# Mutating a nanobody against a RelE/ParE family toxin

The target was a RelE/ParE family toxin of a type II toxin-antitoxin system from the Rhizobium/Agrobacterium group.

Target sequence: MPAKLFWTPKARVDVKSIYIKMREEQPRSSDRYFANIRRKVELLIEHPRLGERHPEVFRTARMLVEAPYVILYEIRPDTDDGPIDTVEIVRVVDGRRDLSALYKT

Starting nanobody, numbered sequentially along the chain: QVQLQESGGGLVQAGGSLRLSCVASGRISGNSPMVWFRQAPGKERKFVAAINSDGTYYAESVKGRFTISRDNAKNTVHLQMNSLKPEDTAVYYCHSLDYRSVAEYWGKGTQVTVSS

All structures and outcomes here were computed predictions, not measurements, and real binding may differ.

Candidate 1. The first mutation was Tyr99 to Asn in the binder's CDR3 loop. The tyrosine lay against the target's Glu52, His54, Met63 and Val65 and hydrogen-bonded to the backbones of Glu52 and Met63. The mutation brought a gain in predicted affinity, making this the current lead. Asn99 still touched His54, Met63 and Val65 and now hydrogen-bonded to His54, while binder Val102 reached target Val70. A compact polar group probably suited the space beside the histidine better than a ring.

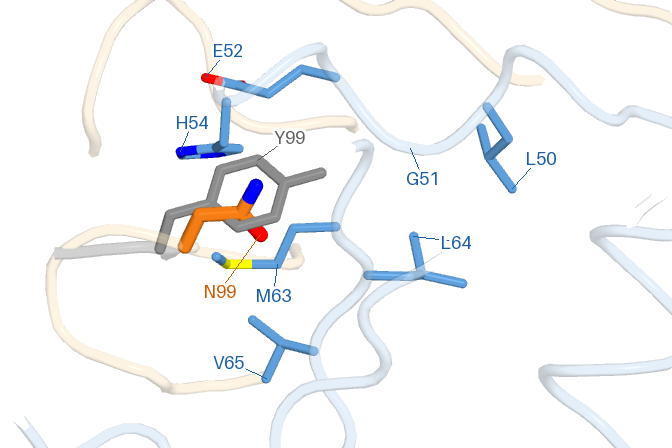
Tyr99 to Asn, with the old side chain in gray, the new one in orange, and target residues including Glu52, His54, Met63 and Val65 in blue. In every panel, a dashed line is a polar contact in that particular model; the description keeps to bonds found in a majority of the models.

Candidate 2. Leu97 to Glu changed a CDR3 residue that rested on target Leu64. With this mutation, binding was expected to decrease relative to the current lead. Glu97 formed a salt bridge with target Lys40 and a hydrogen bond to the Val65 backbone, but burying a charge against nonpolar Leu64 and Val65 may have cost more than those bonds returned.

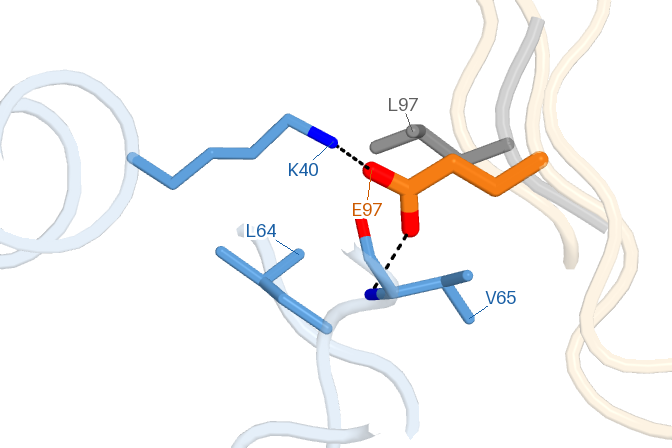
Leu97 to Glu, beside target Lys40, Leu64 and Val65.

Candidate 3. Leu97 to Arg put a positive charge at the same contact with target Leu64. In the modelled complex, this variant bound far less favorably than the current lead. The arginine could not be placed reliably, though a long, positive side chain was plausibly a poor match for a nonpolar patch near target Lys40.

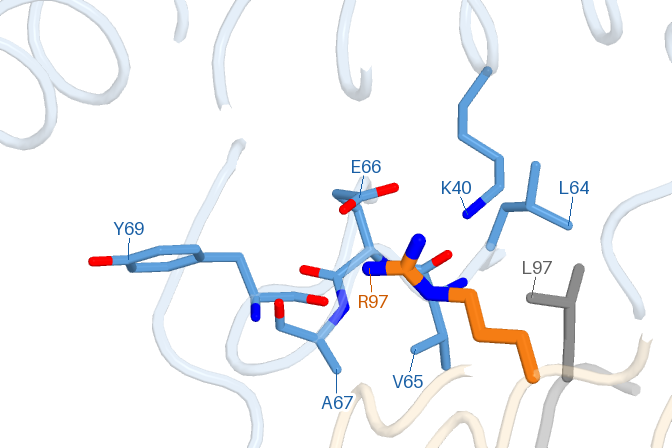
Leu97 to Arg, overlaid on the earlier design's pose, with target residues including Lys40, Leu64 and Val65.

Candidate 4. Arg100 to Asn altered a CDR3 residue with no consistent hold on the target. The prediction flagged a loss of affinity. Asn100 made no lasting contact either, so the contacts did not explain the result.

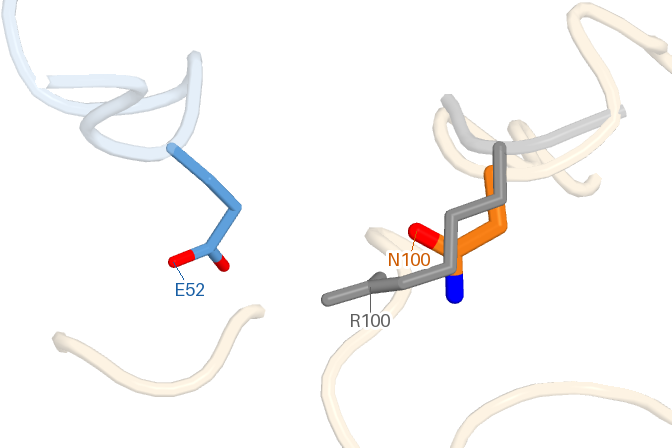
Arg100 to Asn, shown with target Glu52.

Candidate 5. Asn99 to Phe replaced the binder residue that bonded to target His54 and touched Met63 and Val65. For this variant, predicted affinity declined sharply. The ring touched all three and reached the target's Val70 and Leu99, but the His54 hydrogen bond vanished and binder Val102 left Val70. Extra nonpolar contact apparently could not substitute for a small polar partner.

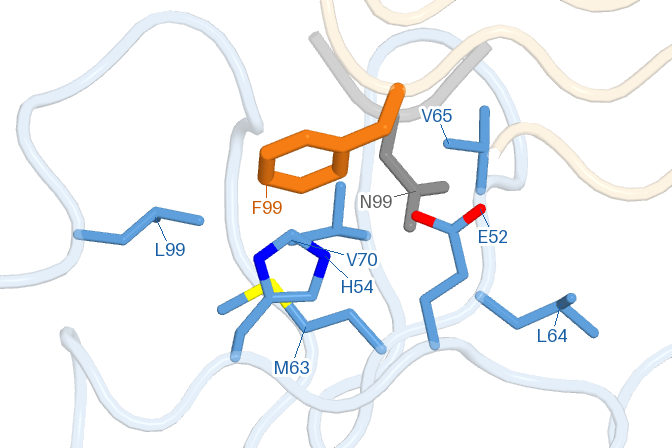
Asn99 to Phe, among target residues including His54, Met63, Val65, Val70 and Leu99.

Candidate 6. Asn52 to Arg changed a CDR2 residue that hydrogen-bonded to the target backbone at Arg49 and Leu50. The modelled interaction suffered. Arg52 kept those bonds and leaned on Leu50, but it sat near target Arg62, which lost its salt bridge with binder Asp54. Repulsion between the arginines was a likely cause.

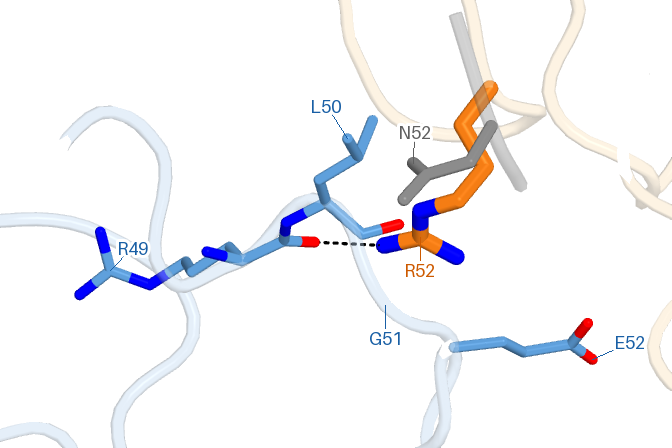
Asn52 to Arg, alongside target Arg49, Leu50, Gly51 and Glu52.

Candidate 7. Ser53 to Ala removed a CDR2 hydroxyl from a residue that only grazed target Glu52 in the current lead. As a result, predicted affinity was neither gained nor lost, and the serine stayed. Ala53 had no stable contact, while binder Asn99 picked up a hydrogen bond to the target's Met63 backbone. The hydroxyl seemed to contribute little.

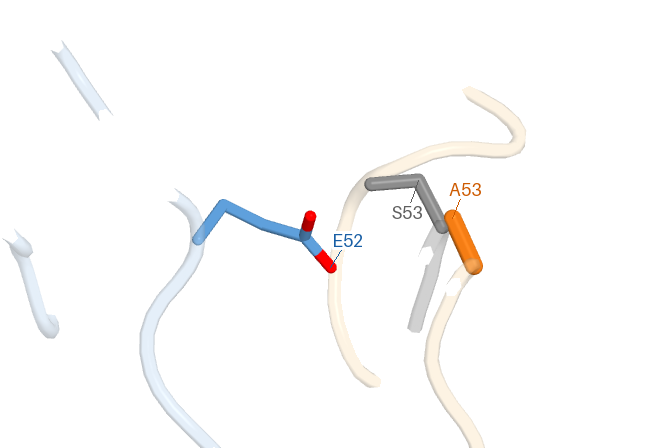
Ser53 to Ala, shown with target Glu52.

Candidate 8. Asp54 to Glu lengthened the CDR2 side chain that formed a salt bridge with target Arg62. Once this mutation was in place, binding was expected to increase, and it joined Asn99 in the current lead. Glu54 kept the bridge but also approached the like-charged target Asp80. The extra methylene may have improved the bridge's geometry, although the contacts alone did not account for the gain.

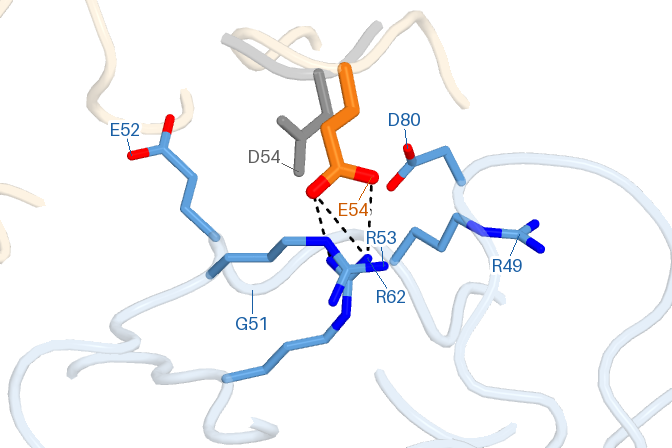
Asp54 to Glu, with target residues including Arg53, Arg62 and Asp80.

Candidate 9. Glu104 to Ile replaced a CDR3 residue that formed a salt bridge with target Lys40, lay against Ala67 and hydrogen-bonded to its backbone, all close to the negative Glu66. In the computed complex, the variant bound less favorably than the current lead. Ile104 found no steady partner, the binder shifted, and its Asn99 lost hold of target His54 and Met63. The glutamate probably helped anchor the loop.

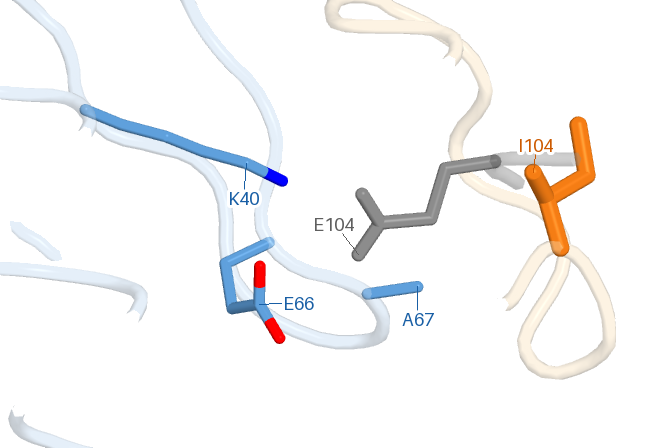
Glu104 to Ile, shown with target Lys40, Glu66 and Ala67.

Candidate 10. Asn99 to Leu put a similarly sized nonpolar residue where the binder met target His54, Met63 and Val65. This mutation was flagged for a predicted drop in affinity. The leucine touched all three plus Val70, but the His54 hydrogen bond was gone, as was binder Val102's contact with Val70. That suggested polarity mattered here as well as size.

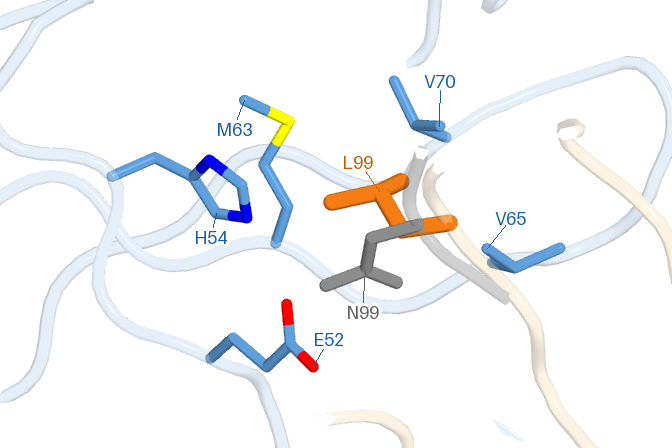
Asn99 to Leu, among target Glu52, His54, Met63, Val65 and Val70.

Candidate 11. Pro33 to Leu changed a CDR1 residue that only brushed target Leu50 and Glu52. For this variant, computed affinity improved, and the current lead now carried Leu33, Glu54 and Asn99. Leu33 settled against target Leu50, and binder Leu97 added contacts with target Lys40 and Val65. The branched side chain likely made a snugger hydrophobic fit than proline.

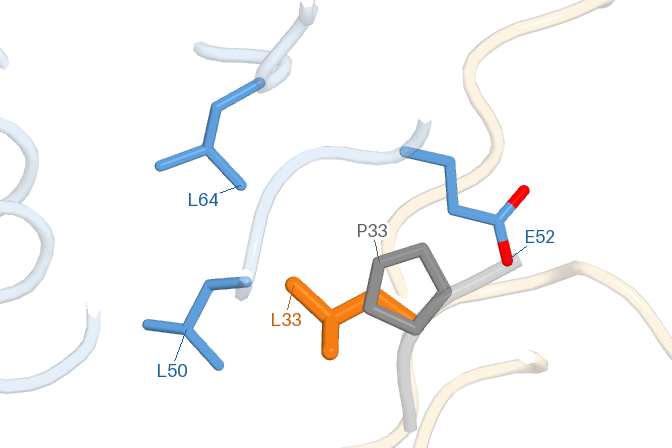
Pro33 to Leu, beside target Leu50, Glu52 and Leu64.

Candidate 12. Glu104 to Ile was tried on the updated lead, where the glutamate still held target Lys40 and Ala67. The predicted interaction suffered badly. No trustworthy placement emerged for Ile104, but its inability to form either polar bond was a plausible reason.

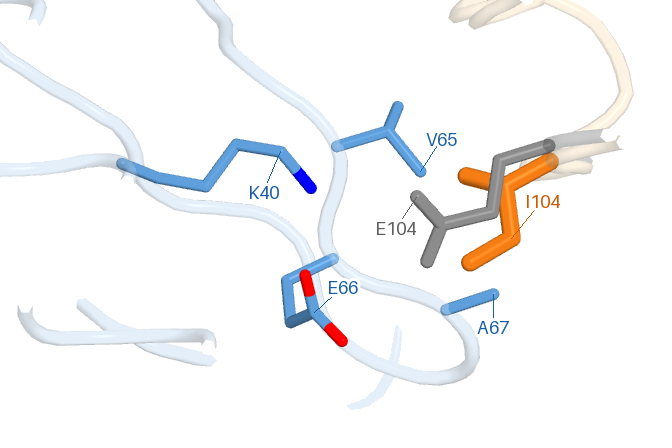
Glu104 to Ile, with target Lys40, Val65, Glu66 and Ala67.

Candidate 13. Glu104 to Gly removed the binder side chain at Lys40 and Ala67 of the target altogether. As a result, a great deal of predicted affinity was lost. Gly104 hardly reached Ala67, suggesting that the position needed glutamate's bonds and that isoleucine's shape had not been the only problem.

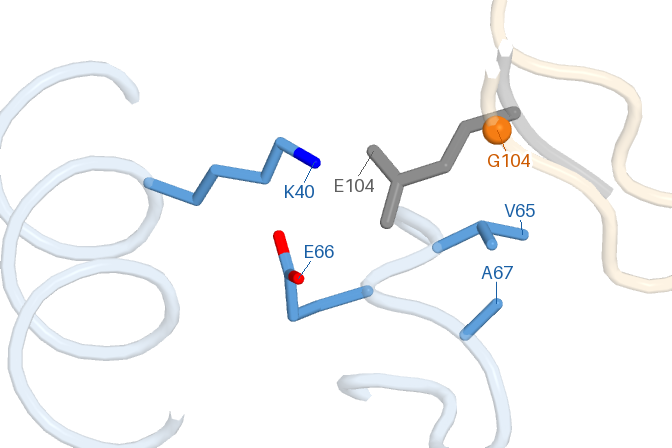
Glu104 to Gly, with target Lys40, Val65, Glu66 and Ala67.

Candidate 14. Tyr57 to Val shrank a CDR2 residue that spanned target His47, Arg49 and Leu50 and hydrogen-bonded to the Arg49 backbone. With valine there, binding was expected to fall below that of the current lead. Val57 touched only His47, and binder Asn52 also lost its bond to Arg49. Valine was probably too short to cover this loop.

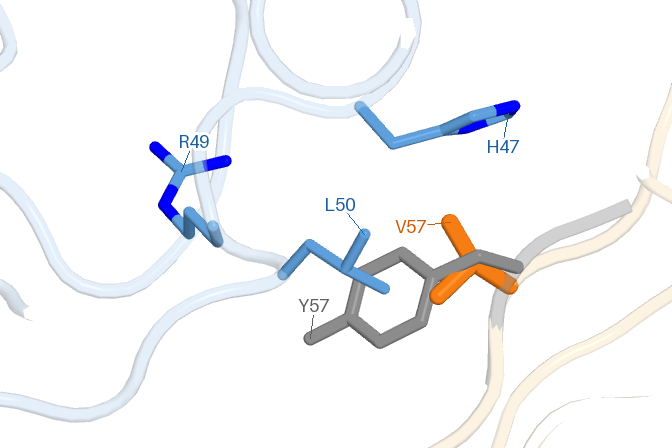
Tyr57 to Val, alongside target His47, Arg49 and Leu50.

Candidate 15. Glu104 to Phe swapped the binder's partner for target Lys40 and Ala67 for an aromatic residue. In the modelled complex, it bound much less favorably than the current lead. Phe104 rested on target Glu66 and Ala67 but made neither polar bond. Binder Tyr57 also lost its hydrogen bond to target Arg49, and Val102 its contact with target Pro68. Packing alone seemed a poor replacement for the carboxylate.

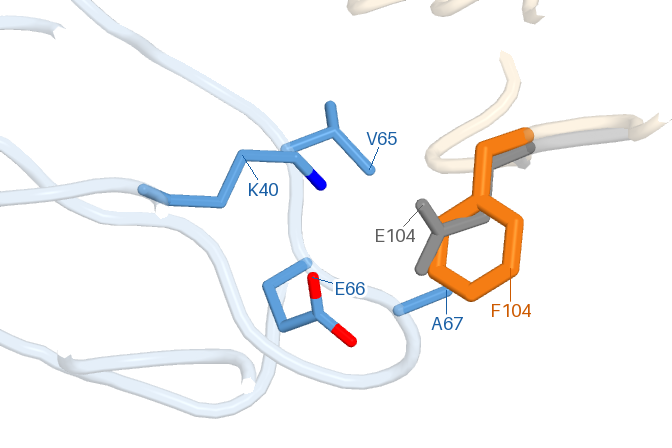
Glu104 to Phe, with target Lys40, Val65, Glu66 and Ala67.

Candidate 16. Leu33 to Met placed an unbranched side chain at the CDR1 contact with target Leu50. The prediction flagged weaker binding. Met33 still touched Leu50, but binder Leu97 lost contact with target Leu64. Flexible methionine may have filled the site less well than leucine.

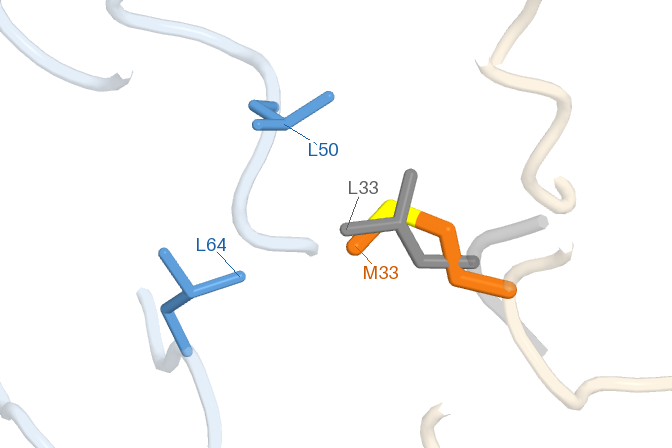
Leu33 to Met, beside target Leu50 and Leu64.

The best design overall was candidate 11, which combined Pro33 to Leu, Asp54 to Glu and Tyr99 to Asn. It was predicted to bind far better than the starting nanobody, with a confidently modelled interface.

Final sequence: QVQLQESGGGLVQAGGSLRLSCVASGRISGNSLMVWFRQAPGKERKFVAAINSEGTYYAESVKGRFTISRDNAKNTVHLQMNSLKPEDTAVYYCHSLDNRSVAEYWGKGTQVTVSS

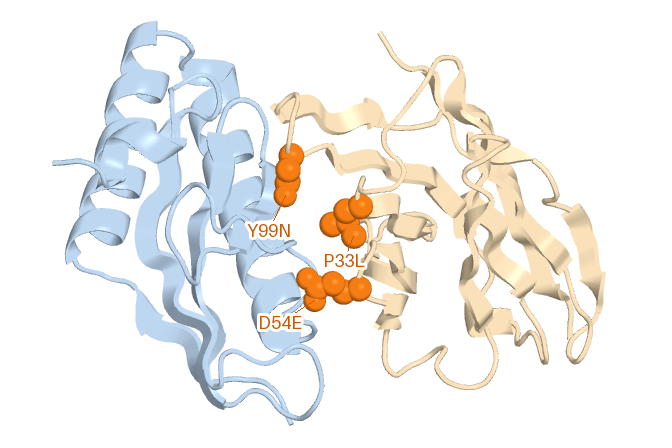
The whole final complex, with the target in pale blue, the binder in pale orange and the side chains that differ from the start as orange spheres.

Against this target, the predictions favored two acidic binder residues: Glu104 facing target Lys40 and the Ala67 backbone, and Glu54, in preference to aspartate, facing Arg62. They favored leucines at binder positions 33 and 97, against target Leu50 and the Leu64 and Val65 patch respectively. Small polar asparagines suited position 99, beside target His54, and position 52, along the backbone of Arg49 and Leu50, a loop also covered by the binder's large Tyr57. Binder Phe47 and Val102 supplied further packing but were never varied, while Ser53 tolerated alanine.

The predictions argued against a charge at binder position 97, arginine at 52, aromatic or nonpolar residues at 99, and giving up the carboxylate at 104. Valine at 57, methionine at 33 and, for unclear reasons, asparagine at 100 were also disfavored.